The target is a Fido domain-containing protein from an Actinomycetes bacterium.

Target sequence: MSSDPRIRYIDIEDIASLIAHLGIGPIRDVGLIESSLHRPRAVVFGMETYPDLLEKAAALLHSLARNHALFDGNKRIAWASMVLFLRLNGLRVRANTLENLEFMLECARGDLELEQITDWLREHSDPVA

Starting nanobody, numbered sequentially along the chain: QVQLQESGGGLVQAGGSLRLSCAASGRTSYIKIMAWFRQTPGKEREFVAAINWNAGKTLYADSVKGRLTISRGNAKNTVSLQMNVLKPDDTAVYYCAAYWRADTTGRYYWGQGTQVTVSS

Backbone model:
Amino acid sequence: MSSDPRIRYIDIEDIASLIAHLGIGPIRDVGLIESSLHRPRAVVFGMETYPDLLEKAAALLHSLARNHALFDGNKRIAWASMVLFLRLNGLRVRANTLENLEFMLECARGDLELEQITDWLREHSDPVA
Amino acid sequence: QVQLQESGGGLVQAGGSLRLSCAASGRTSYIKIMAWFRQTPGKEREFVAAINWNAGKTLYADSVKGRLTISRGNAKNTVSLQMNVLKPDDTAVYYCAAYWRADTTGRYYWGQGTQVTVSS
């Protein structure tokens, strides 16, 4: 599946809203937030690094879960941002509480490569009707 | 920790064909994009073609569309550049490049280059 040039991306205002809603933060390093938000649209050699929507979501999640941009709630902001990103682009995540917890713990510990995160999202994402 | 080695360069007459190959070794599972660049003396390296390692999507410089084709090679961890209808202006050193990313930091790797010379 080719990438859609009209993909809607998360911005810093979305992060601020999620932080406020979840009661997490504050932001420790805004540069790390901005780096995480840019990763899904990174272009190298004139080519998108992450052309597929689920790869983009995985890249966003991976960066936020591991780079410690917040003083508190790094796993929660990573999950929430990824879920919001997919929702803005027509997908919703379907997983039970245990599946979510196990997945996010593995991501935060660095136990999953980006391809594995992408595969998990493929198995747990459905179109929004 | 990727090493790139080009092969397949040489001398060919105008209108002829060559097939360049680039073999990647080391921690190749983190390669995201492979590309070919070329350079003539006194000029900066010029983009030729790129391929997304997993998705297979390709991109070409306008000057080479329809004549050059980038593809995954038959051998594991290789990429090829099929060069058809070669012109003297295609004479250059051709470099294989890789964008590699295992974590939050990306790295670029370059091969040593292979000379392609197109005589009239």

All structures and outcomes here come from computer prediction, and none has been measured in an assay.

The first mutant is R101P, in CDR3, where the binder's arginine lies against target R39, two positive charges side by side. After R101P, the binder is predicted to show a large loss in affinity relative to the starting design, which remains the incumbent. The mutant cannot be placed reliably on the target. Proline removes the repulsion, but probably forces the loop into an unsuitable shape.

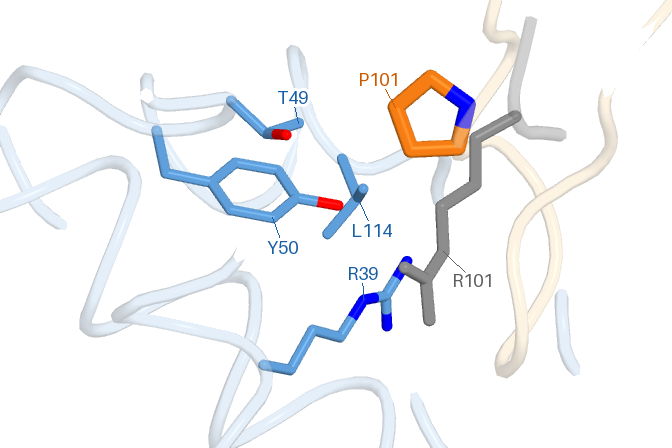
R101P near target R39, T49 and Y50, with the old side chain gray, the new one orange and target residues blue. Throughout, dashed lines are the polar contacts of just the one model drawn; the description keeps to bonds found in a majority of the models.

Y108W changes a CDR3 tyrosine that rests on target V44 and F45. This variant is predicted to be a much weaker binder than the incumbent. No trustworthy binding arrangement emerges, perhaps because the larger indole does not fit beside these hydrophobic residues.

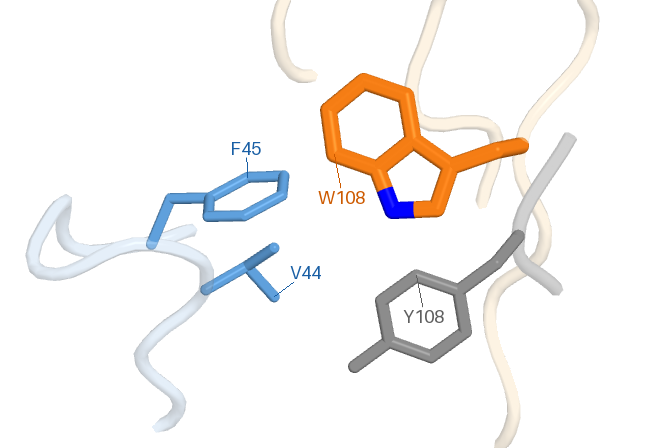
Y108W beside target V44 and F45.

Y30N replaces a CDR1 tyrosine that both leans on target E113 and hydrogen-bonds to it. The predicted call is no difference, so Y30 stays. Asparagine keeps the hydrogen bond and gives up the packing, suggesting that the ring adds little.

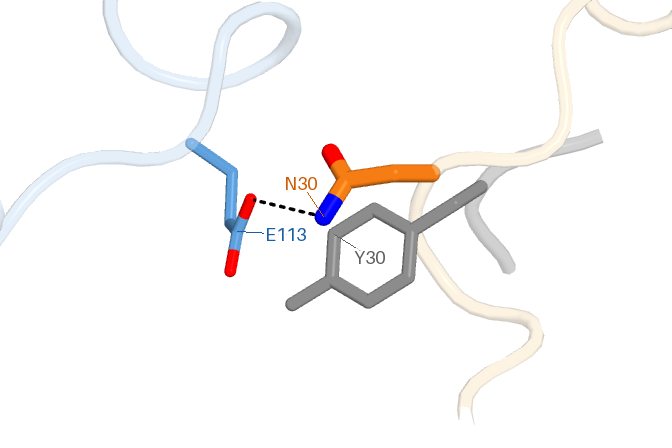
Y30N beside target E113.

N54R and R101H come together. In CDR2, N54 has no lasting target contact, while R101 still faces target R39. With the incumbent as the baseline, the pair raises predicted affinity and is carried forward.

R54 forms salt bridges with target E55 and E115. H101 hydrogen-bonds to target R39 while still lying against it, and binder T104 gains contact with target N67. Adding a positive charge beside two acids and removing one beside an arginine both make sense, but their shares cannot be separated.

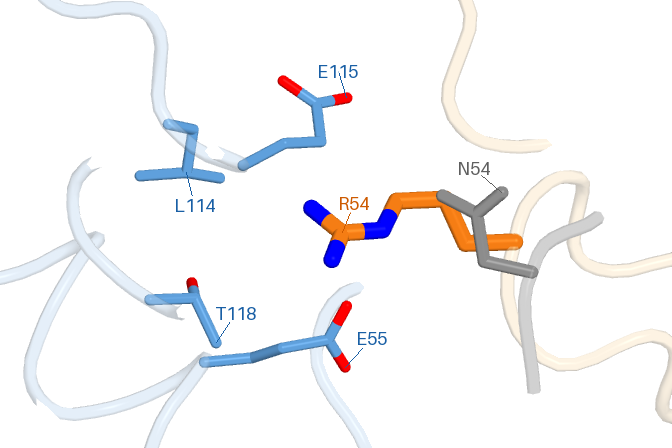
N54R near target E55, L114 and E115.

A50Y and A102L enlarge two alanines. A50, in CDR2, grazes target F45 and M47, and A102, in CDR3, grazes target R39. After these substitutions, the binder is expected to lose a great deal of affinity relative to the incumbent. The complex cannot be modelled with confidence. Crowding at either site is plausible, since a light contact need not mean spare room.

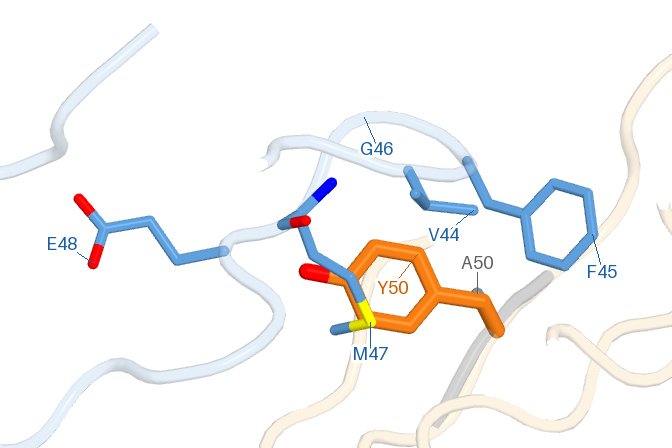
A50Y laid onto the earlier design's pose, near target F45, G46 and M47.

R54D and H101E put acids in place of the arginine bridging target E55 and E115 and the histidine bonded to target R39. This variant is predicted to bind about as well as the incumbent, which stays. D54 now sits near the like charge of target E55, whereas E101 makes a salt bridge with target R39 and a hydrogen bond with target Y50. A loss at one site may be cancelling a gain at the other.

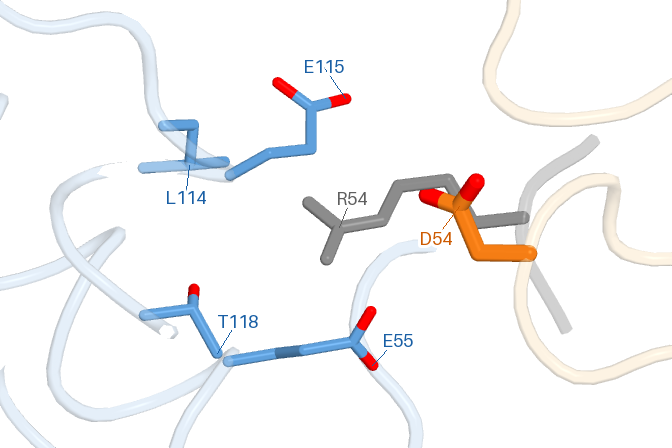
R54D near target E55 and E115.

Y30H and I33L are both in CDR1. Y30 now only brushes target E113, while I33 sits against target V44, F45, M47 and T49. The predicted call is worse, and the pair is dropped. H30 hydrogen-bonds to target E113 and L33 keeps the same partners, although binder T104 loses target N67. These contacts do not clearly explain the decline.

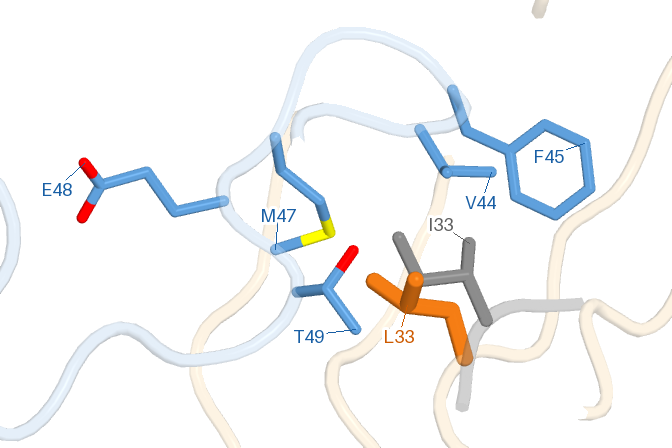
I33L among target V44, F45, M47 and T49.

Y99W and H101L alter CDR3, where Y99 contacts target V44 and T49 and H101 bonds to target R39. Against the incumbent, the pair sharply lowers predicted affinity. W99 trades target T49 for F45, and L101 only skims target R39, T49 and Y50. Leucine's side chain cannot hydrogen-bond as histidine or glutamate does here, which may be the cost, though tryptophan could also be responsible.

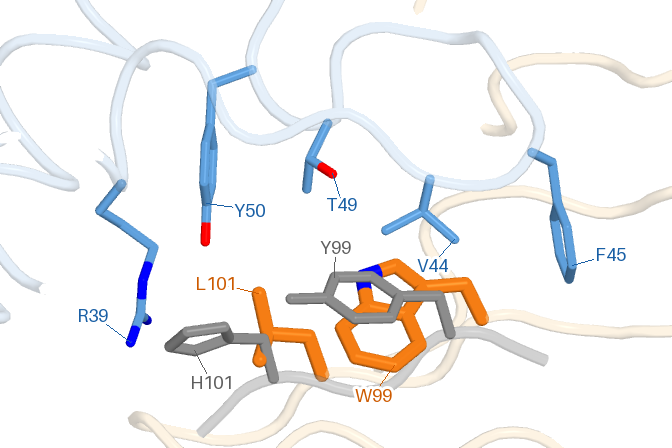
Y99W and H101L near target R39, V44, F45, T49 and Y50.

K32D reverses the charge of a CDR1 residue lying against target T49 and Y50. After K32D, the binder shows a predicted gain in affinity and becomes the incumbent. Aspartate keeps both contacts and adds a hydrogen bond to target Y50, while binder R54 loses its packing against target E115. This is a lone substitution, so the credit is its own, probably because a short carboxylate is a good hydrogen-bond acceptor here.

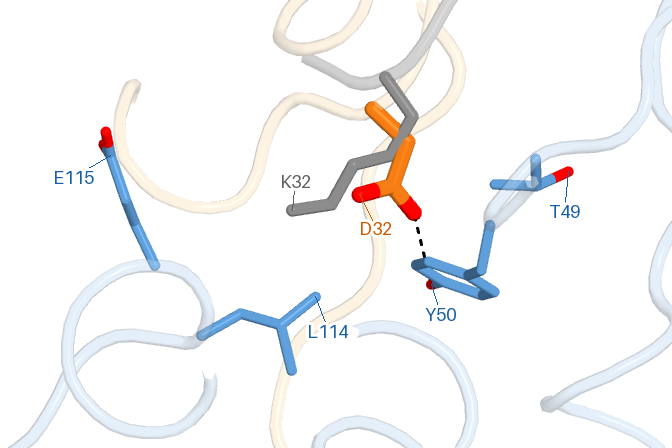
K32D beside target T49 and Y50.

R54K and A97L change the arginine paired with target E55 and a CDR3 alanine lightly touching target F45. This variant is predicted to be a far weaker binder than the incumbent. K54 pairs with target E115 instead, L97 presses on target F45, and binder D103 loses its packing against target R66. Either the switched salt bridge or extra bulk beside F45 could be at fault.

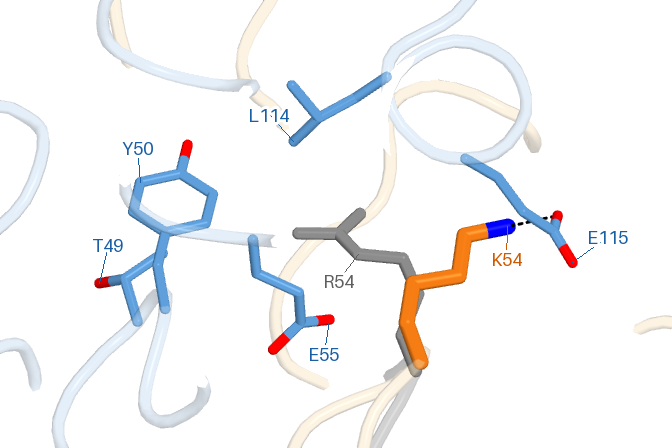
R54K near target E55, L114 and E115.

L59E and D103G are next. L59, in CDR2, contacts target G46 and M47, and D103, in CDR3, lies against target R66 in a salt bridge. The predicted call is better, and both join the incumbent.

E59 retains only target M47. G103 gives up the salt bridge, but its backbone hydrogen-bonds to target S63, and the backbone of binder H101 now bonds to target R39. Glycine may let the loop settle against the target's helices, although E59 could also contribute.

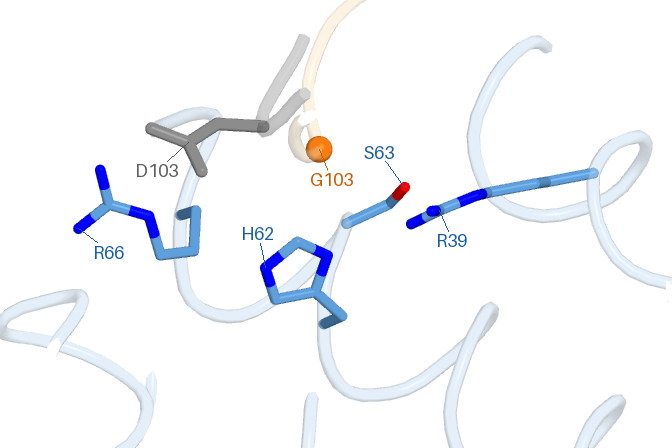
D103G near target R39, H62, S63 and R66.

S29T and A98V each add a little bulk. S29, in CDR1, touches and hydrogen-bonds to target E113, while A98, in CDR3, hardly reaches target F45. The pair keeps predicted affinity at the incumbent's baseline and is not adopted. T29 touches E113 without the hydrogen bond, and V98 remains marginal. Binder Y30 and R54 pick up target H62 and L114 respectively, perhaps offsetting the lost bond.

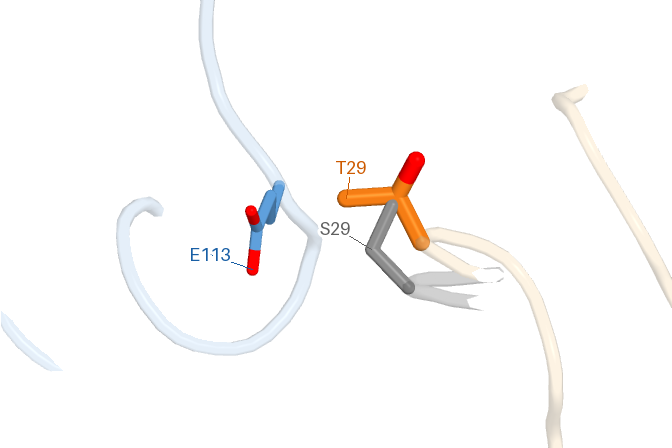
S29T beside target E113.

I33M and A50R change the isoleucine against target V44, F45, M47 and T49 and the alanine grazing target F45 and M47. After these substitutions, the binder is expected to show a large loss in affinity relative to the incumbent.

M33 keeps the same partners. R50 contacts target F45, G46 and M47 and bonds to the backbone of the first two. Binder D32 even gains a salt bridge with target R39, but CDR3 loses its backbone bond to R39 and its contact with target N67. As with A50Y, a big side chain may push the binder out of position, though neither is tested alone.

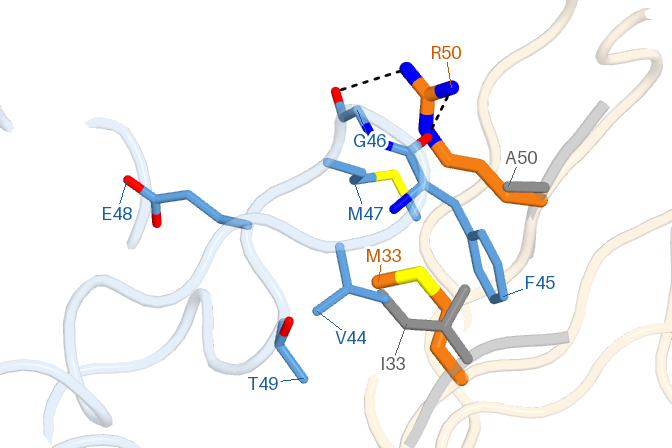
I33M and A50R against target V44, F45, G46, M47 and T49.

N52V and R54K both lie in CDR2. N52 touches target M47 and hydrogen-bonds to the backbone of target E48 and T49, while R54 pairs with target E55. This variant is predicted to bind much more weakly than the incumbent. V52 keeps only M47, and K54 rests on target L114 and E115 without a salt bridge. Losing the asparagine's bonds is a plausible cause, but R54K has now appeared in two large predicted losses and may share the blame.

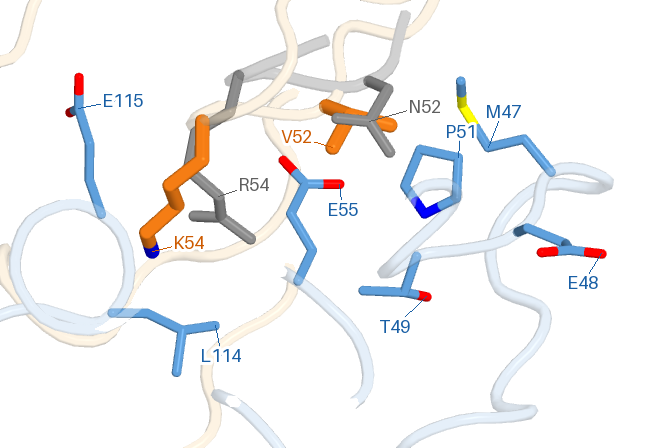
N52V and R54K near target M47, E48, T49, E55 and E115.

Y108K replaces the tyrosine on target V44 and F45. The predicted call is no difference, so Y108 stays. Lysine keeps contact with F45, presumably through its hydrocarbon stem, and binder Y99 now reaches F45 too. Taken with Y108W, this suggests that the site accepts a flexible chain more readily than a larger rigid ring.

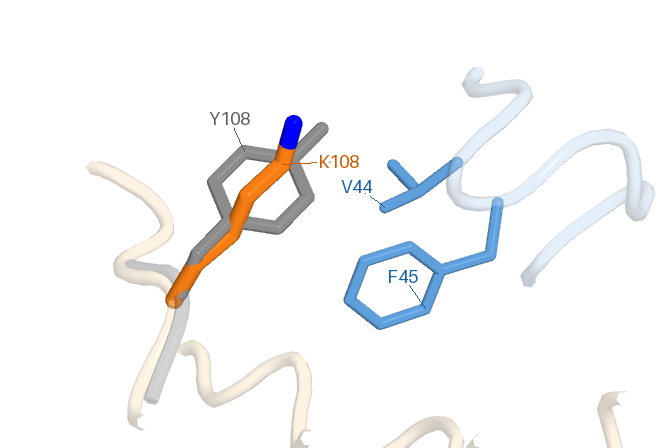
Y108K beside target V44 and F45.

G103I adds a branched side chain where the binder's backbone bonds to target S63. With the incumbent as the baseline, it lowers predicted affinity. I103 keeps that bond and adds contacts with target R66 and N67, but binder H101 now bonds to target R39 without using its backbone. The backbone bond is also absent with aspartate at 103, so glycine probably allows a loop shape that these side chains hinder.

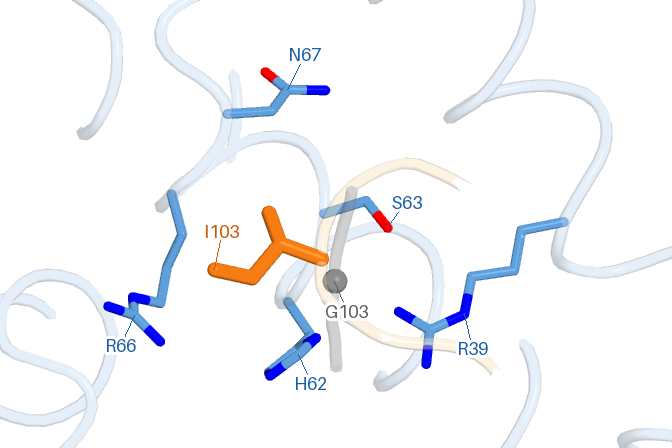
G103I near target R39, S63, R66 and N67.

The best design carries K32D, N54R, L59E, R101H and D103G. It is predicted to bind far better than the starting nanobody, and its interface is modelled with confidence.

Final sequence: QVQLQESGGGLVQAGGSLRLSCAASGRTSYIDIMAWFRQTPGKEREFVAAINWRAGKTEYADSVKGRLTISRGNAKNTVSLQMNVLKPDDTAVYYCAAYWHAGTTGRYYWGQGTQVTVSS

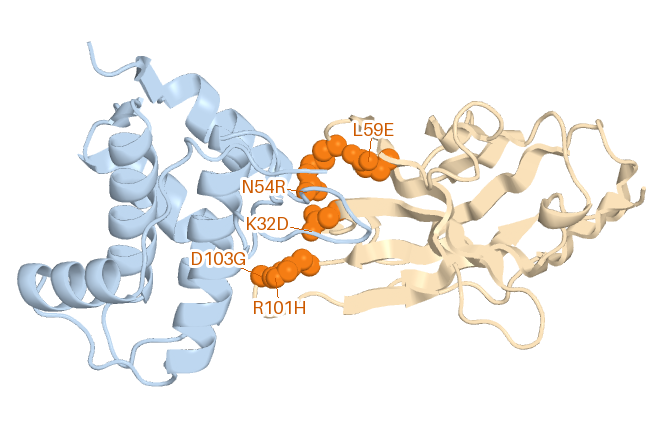
The final complex, with the target pale blue, the binder pale orange and side chains that differ from the start as orange spheres.

The predictions favor a close hydrophobic fit around the target's V44, F45 and M47 loop, supplied by binder I33, A35, F37, A97, Y99 and Y108. Around that core, they favor specific polar partners: aspartate at binder 32 for target Y50, asparagine at 52 for the backbone of target E48 and T49, and arginine at 54 for target E55. In CDR3, they favor a polar, largely uncharged residue such as histidine at 101 beside target R39, and glycine at 103, whose backbone meets target S63. Binder 29 and 30, near target E113, look more forgiving.

They disfavor proline at 101, tryptophan at 108 and isoleucine at 103. Bulk at 50 or 97, leucine at 101 and lysine at 54 also look risky, although that evidence comes only from paired substitutions. Extra contacts alone are a poor guide on this target, since several mutants gain them and still lose predicted affinity.